Biochemist: The starting design is a nanobody against an ATP-binding protein from Streptomyces.

Target: MSPSPRAALCPVPEEPAPGPNPHPAPYPKRRSGNRLALSLTLPGDPRSAAIARAVVTAALHAHGLASYTWPAAQIASELVAVNATLTPQRDLYLSLRHREDALRLLVWDQHPDHAGPGATELCAQRRRRALWLLAAVVDDWGGEWGVCRASAPHCGYKSWVVMPR

Starting nanobody: EVQLVESGGGLVQPGRSLTLSCAASGFTVSDELMGWYRQAPGKQRELVAAIFGSNTFYADSVKGRFTISRDNAKNSIYLQMNSLRPEDTALYYCARISLENTGARAVWGQGTQVTVSS

Predicted starting complex, target first:
Amino acid sequence: MSPSPRAALCPVPEEPAPGPNPHPAPYPKRRSGNRLALSLTLPGDPRSAAIARAVVTAALHAHGLASYTWPAAQIASELVAVNATLTPQRDLYLSLRHREDALRLLVWDQHPDHAGPGATELCAQRRRRALWLLAAVVDDWGGEWGVCRASAPHCGYKSWVVMPR
Amino acid sequence: EVQLVESGGGLVQPGRSLTLSCAASGFTVSDELMGWYRQAPGKQRELVAAIFGSNTFYADSVKGRFTISRDNAKNSIYLQMNSLRPEDTALYYCARISLENTGARAVWGQGTQVTVSS
Repeated sequence: MSPSPRAALCPVPEEPAPGPNPHPAPYPKRRSGNRLALSLTLPGDPRSAAIARAVVTAALHAHGLASYTWPAAQIASELVAVNATLTPQRDLYLSLRHREDALRLLVWDQHPDHAGPGATELCAQRRRRALWLLAAVVDDWGGEWGVCRASAPHCGYKSWVVMPR
Repeated sequence: EVQLVESGGGLVQPGRSLTLSCAASGFTVSDELMGWYRQAPGKQRELVAAIFGSNTFYADSVKGRFTISRDNAKNSIYLQMNSLRPEDTALYYCARISLENTGARAVWGQGTQVTVSS
């Protein structure tokens, strides 16, 4: 048996089983810090890249993460522009997180499933090659990035970046 | 063994030109993502220009003044830097950047110093 390690390497938004939640408690006290968690939906059109750049920049400044600003804004713009080009007219989902001393950015497109067994991998390869500028920026930081297929029952691809501090 | 060797740096006056060269060995530059990066004292390293196939990228600060090129016969890339300014002073690095998402890291040269001063 040869399981696909690509599916195991894809950063997946955390969906923790809720622990025992106190009910009906007042607002629980949570530890705050530089924890950043932002999700948004963007139209699959070229204007969304500029919106993504602006939102990511603002979120980083609001959370005291300004040192990420230039590389993260460039990466957000590239992720959205490439995926809007390759999967036009379908919404894109952007996730930005800062946890465990790393900035994590992911764009999920909704590209329809391909017919034929090789076309899915070819489309993923096309995305990786289109993200060449992102690769250059991420490598300079010392981060990691990749493209993986969304897990069933969802279609499309997740393009992800991790930038440690 | 994979290596990149930069050359062509030096001290020049503002407004002058320099050409940086990057000779590659151990791999072929023709279908690789190659880039020029620079690091000024006290600043983070930044991407200056990149070439991949027929595509190029230039940072806004150098667009119109710098040109990246590739010579496949000499297995080299170049950075033509025109209209140099004092803020272009930096250590310039050539790199091959991996397009694989695991395992492979960029290959970097040692850098060549460019100093632009009156």

How does it sit?

Structural biologist: Mostly against a helical stretch of the target. Binder residues L33 in CDR1, F52, N55 and F57 in CDR2, and L99 in CDR3 surround target W132, while binder I97 rests on target A135, A136 and D139. The framework's Y37, R45 and L47 cover target A136 and D140. Numbering is sequential along each chain. All structures, and all gains, losses and neutral effects, are computed estimates rather than measurements.

Biochemist: With that as the template, what does the binder mutation A106S do?

Structural biologist: Its predicted effect is positive, and it joins the template. In CDR3, alanine only grazes target D139. Serine adds a hydroxyl that hydrogen-bonds to that aspartate, the likely source of the gain.

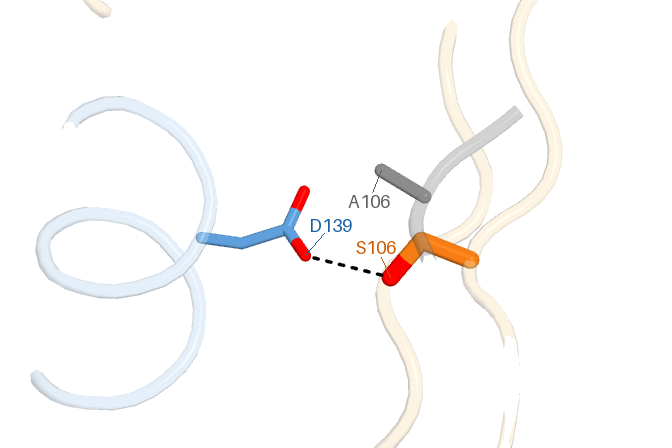
A106S beside target D139, with the old side chain gray, the new one orange and target residues blue. Throughout, dashed lines are the polar contacts of just the one model drawn; the discussion ignores those that don't recur across predictions.

Biochemist: What about I97D?

Structural biologist: The predicted effect is strongly negative. Isoleucine covers target A135, A136 and D139, whereas the variant cannot be placed reliably. A carboxylate probably suits neither the nonpolar alanines nor the nearby negative charge.

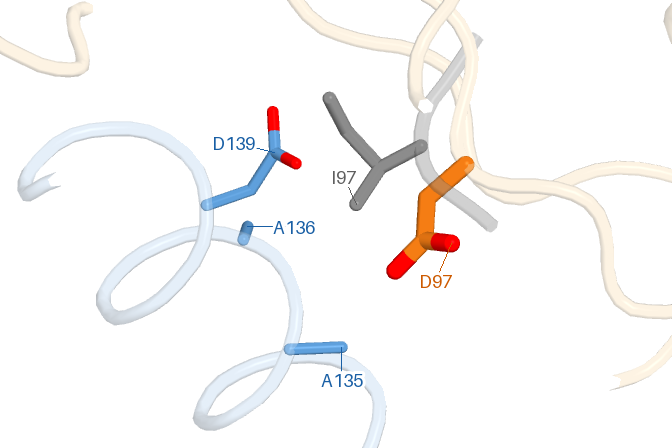
I97D laid onto the template's pose, with target A135, A136 and D139.

Biochemist: And F52Y, in CDR2?

Structural biologist: It is predicted to be neutral, so phenylalanine stays. The original ring lies against target R129 and W132. Tyrosine keeps the W132 contact and hydrogen-bonds to R129, but binder D31 loses its salt bridge to that arginine, perhaps cancelling any benefit.

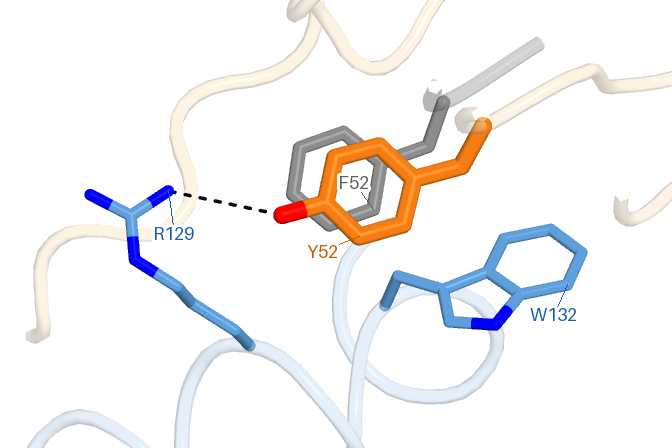
F52Y with target R129 and W132.

Biochemist: How does I97L fare?

Structural biologist: It has a large negative predicted effect. Isoleucine's fit against target A135, A136 and D139 gives way to an uncertain pose. Leucine is equally large and similarly hydrophobic, so branching next to the backbone may be what matters.

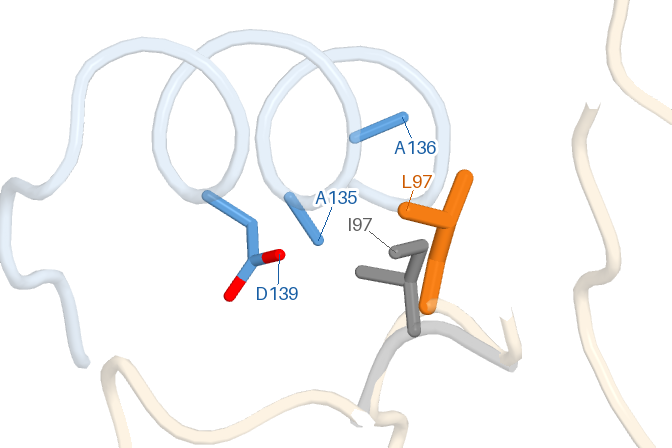
I97L overlaid on the template's pose, beside target A135, A136 and D139.

Biochemist: What happens with F52V?

Structural biologist: The prediction is strongly negative, with no dependable placement of the binder. Valine may lack the ring's reach toward target R129 and W132 while adding awkward bulk near the backbone.

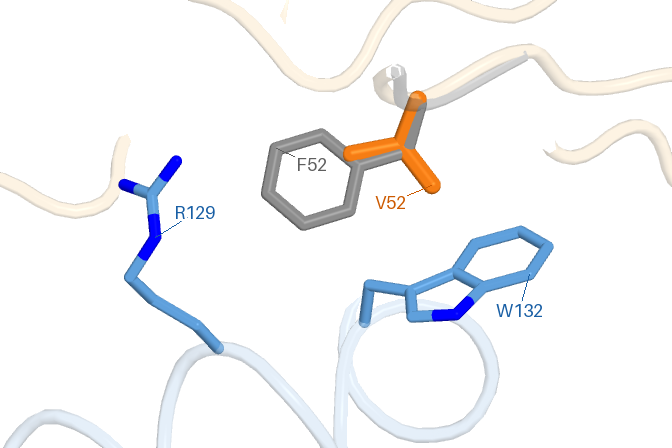
F52V laid onto the template's pose, with target R129 and W132.

Biochemist: The next round combines L33A/T102G. What follows?

Structural biologist: A positive predicted effect, and both enter the template. The smaller residue 33 still touches target W132, which gains binder A50 as a neighbour and loses F57. T102 has no stable target contact, but glycine makes a backbone-to-backbone hydrogen bond with target W145. Its flexibility may let CDR3 approach that strand, though neither mutation can be credited alone.

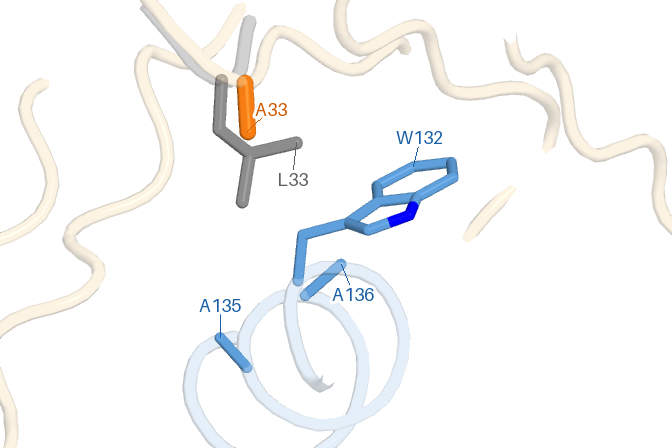
L33A with target W132, A135 and A136.

Biochemist: What does N101Y do?

Structural biologist: Its predicted effect is strongly negative. Asparagine sits against target G146 and hydrogen-bonds to the V147 backbone. Tyrosine instead meets target R6 and R128, and binder G102 loses its bond to target W145. The bulky ring may displace the loop.

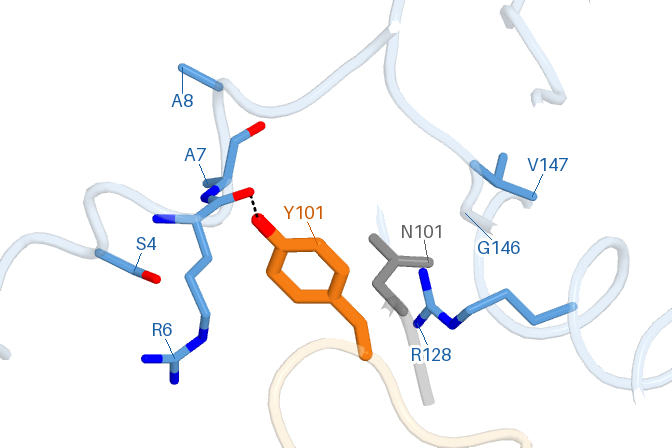
N101Y among target R6, R128, G146 and V147.

Biochemist: And S106H?

Structural biologist: This one is predicted to be negative. Histidine leans on target D139 without serine's hydrogen bond, and binder N55 loses contact with target W132. A small donor seems to suit D139 better than a ring.

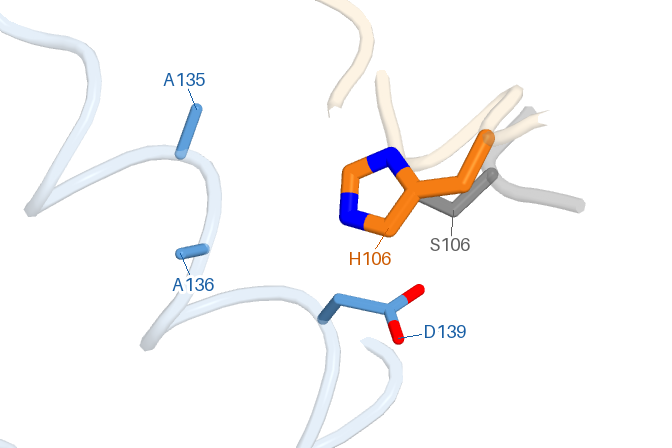
S106H with target A135, A136 and D139.

Biochemist: What comes of F52G?

Structural biologist: A negative predicted effect. Without the ring, position 52 leaves target R129 and scarcely reaches W132, which also loses binder N55. The penalty is milder than valine's, hinting that lost bulk is only part of the story, although the templates differ.

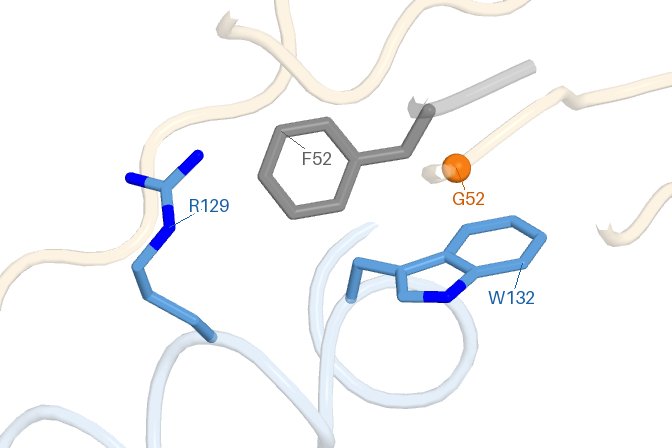
F52G beside target R129 and W132.

Biochemist: How about N101D?

Structural biologist: The effect is predicted to be negative. Aspartate forms a salt bridge with target R128 but gives up asparagine's contacts with target G146 and V147. Its side chain cannot donate a hydrogen bond, and the new charge pair apparently does not compensate.

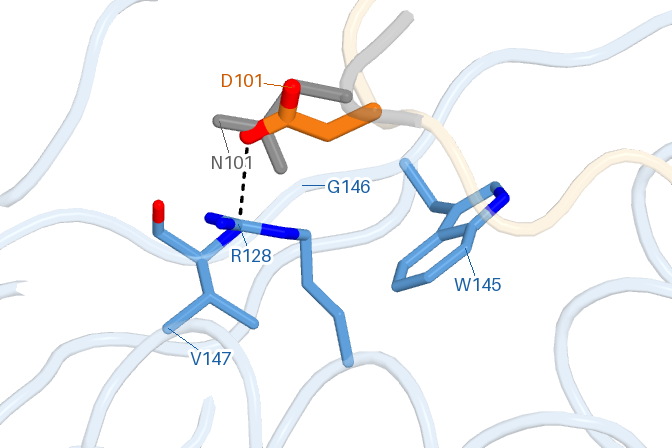
N101D with target R128, W145, G146 and V147.

Biochemist: And F52Y/G102S together?

Structural biologist: Their predicted effect is negative. Tyrosine preserves the packing against target R129 and W132, but residue 102 loses its backbone bond to target W145, and binder N101 leaves target G146. Since F52Y alone is neutral on an earlier template, serine is the likelier cause, though it is not tested separately.

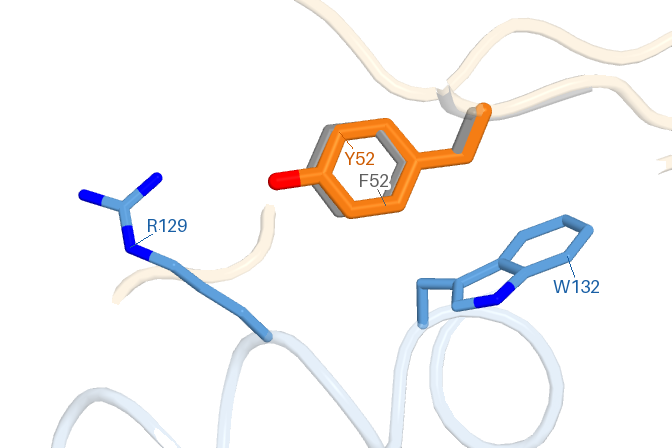
The F52Y mutation of the pair, with target R129 and W132.

Biochemist: What does S98D do in CDR3?

Structural biologist: It has a positive predicted effect and is carried forward. Both side chains only brush target A135 and W145, with aspartate also skimming D139, so direct contacts explain little. Elsewhere, binder E100 gains a salt bridge with target R128 and the binder's E46 backbone bonds to target D140, while binder A33 and N101 lose their contacts. The loop may settle differently.

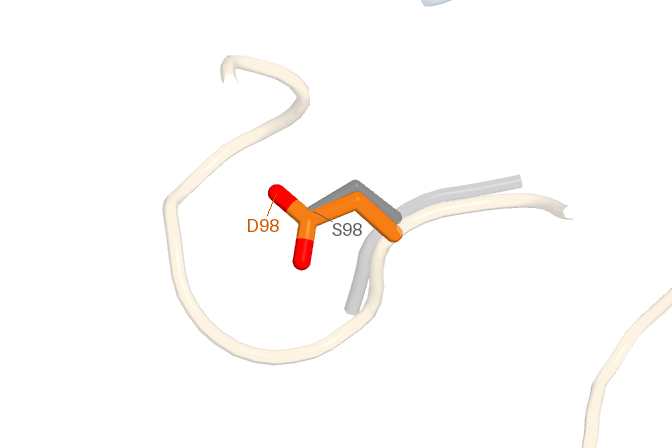
S98D, with no target residue close enough to be drawn.

Biochemist: What about G102P?

Structural biologist: Strongly negative, by prediction. In this template glycine only lightly touches target G143, E144 and W145, while proline packs against target R128, W145 and G146. The added contacts do not explain the loss; proline may restrict the backbone unfavorably.

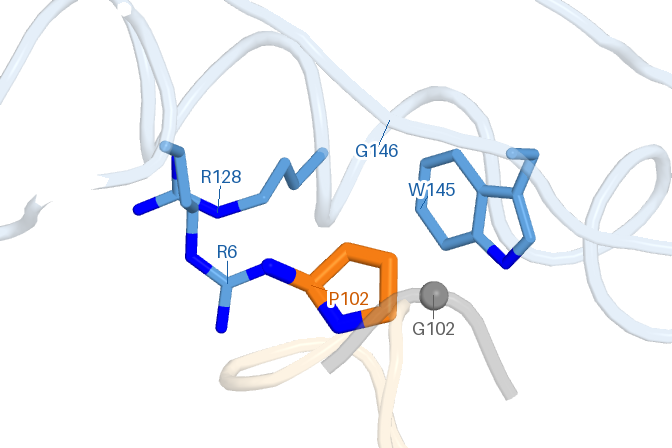
G102P with target R6, R128, W145 and G146.

Biochemist: How does F52I/S106N turn out?

Structural biologist: The predicted effect is large and negative. The template's F52 covers target R129 and W132 and its S106 bonds to target D139, but the variant has no trustworthy pose to compare. Either mutation could be responsible.

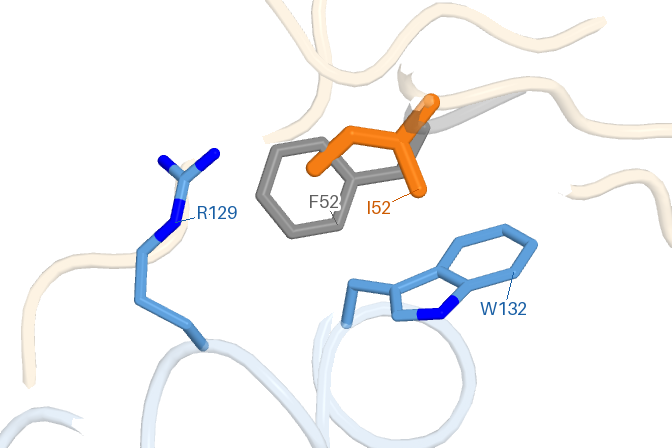
F52I overlaid on the template's pose, with target R129 and W132.

Biochemist: And F52L/F57L?

Structural biologist: The pair is predicted to be strongly negative, and its placement is uncertain. It removes two rings, one against target R129 and W132, the other against target W70 and L133. Leucines may cover those surfaces poorly, but their separate effects are unknown.

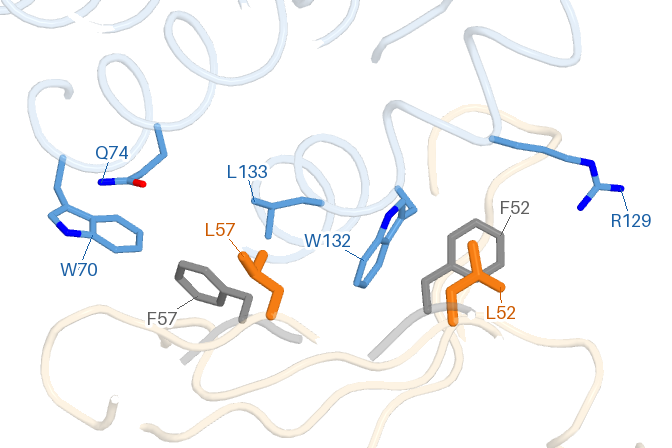
F52L/F57L laid onto the template's pose, with target W70, Q74, R129, W132 and L133.

Biochemist: What does D98E change?

Structural biologist: Its predicted effect is strongly negative. Like aspartate, glutamate hardly meets the target, yet binder R45 and E46 lose hydrogen bonds to target D139 and D140, and binder N55 leaves target W132. With charge unchanged, the extra length may indirectly shift how the binder sits.

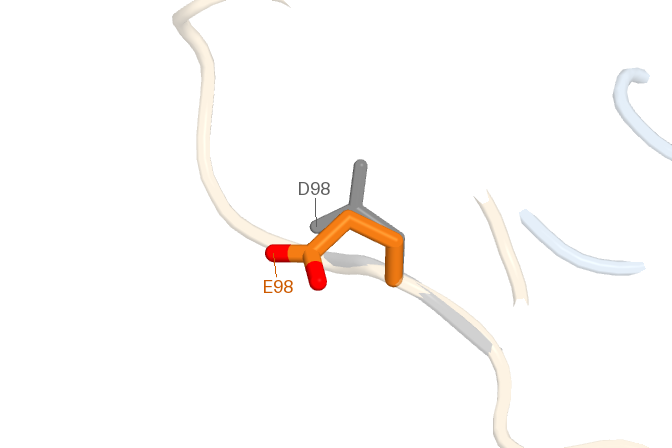
D98E, with no target residue near enough to show.

Biochemist: And I97V?

Structural biologist: The prediction is neutral, and the template keeps isoleucine. Valine maintains the packing on target A135 and A136. Both are nonpolar and branch at the beta carbon, which may explain why valine is tolerated where leucine is not.

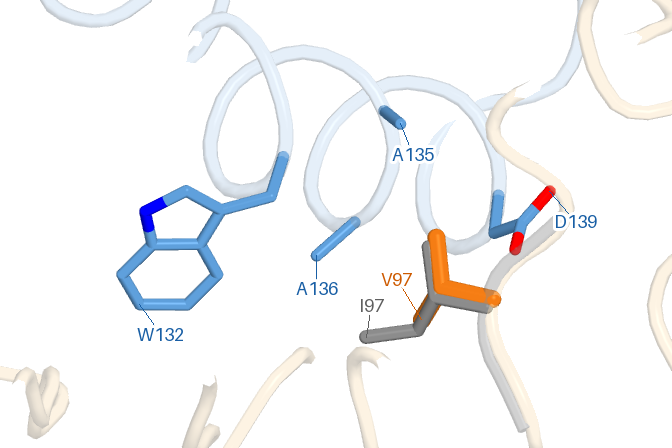
I97V with target W132, A135, A136 and D139.

Biochemist: What about F52M?

Structural biologist: Essentially no effect is predicted, so F52 remains. Methionine meets target R129 and W132 as the ring does, suggesting that a long, flexible side chain can stand in for an aromatic one.

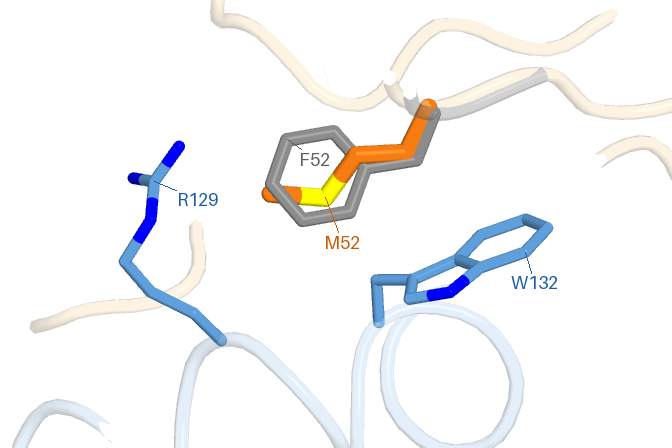
F52M beside target R129 and W132.

Biochemist: Which design ranks highest overall?

Structural biologist: The one carrying L33A/S98D/T102G/A106S. Its predicted change from the start is strongly positive, and its interface is modelled with confidence.

Final nanobody: EVQLVESGGGLVQPGRSLTLSCAASGFTVSDEAMGWYRQAPGKQRELVAAIFGSNTFYADSVKGRFTISRDNAKNSIYLQMNSLRPEDTALYYCARIDLENGGARSVWGQGTQVTVSS

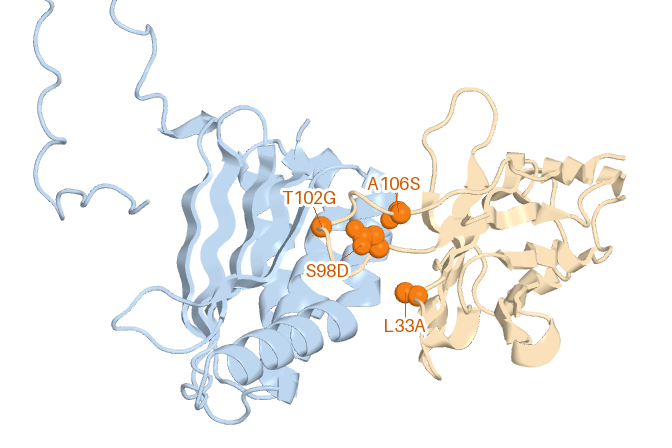
The whole final complex, with the target pale blue, the binder pale orange and side chains that differ from the start as orange spheres.

Biochemist: So what does this target want from a binder?

Structural biologist: The predictions favor nonpolar cover over its helix, with polar contacts around the edge. Binder A50, F52, N55 and L99 enclose target W132, and F57 covers target W70 and L133. Binder position 52 does best with an aromatic ring or methionine, and 97 with isoleucine or valine against target A135 and A136. Serine at binder 106 supplies a small donor for target D139, while framework Y37, R45, E46, L47 and W108 hold the patch formed by target A136, D139 and D140.

In CDR3, they favor aspartate at 98, asparagine at 101 and glycine at 102, the last introduced alongside alanine at 33 in CDR1, with E100 pairing with target R128. They disfavor aspartate or leucine at 97, valine or glycine at 52, glutamate at 98, tyrosine or aspartate at 101, proline at 102 and histidine at 106. Even positions with little direct contact appear sensitive to shape, and an added contact does not by itself mean better predicted binding.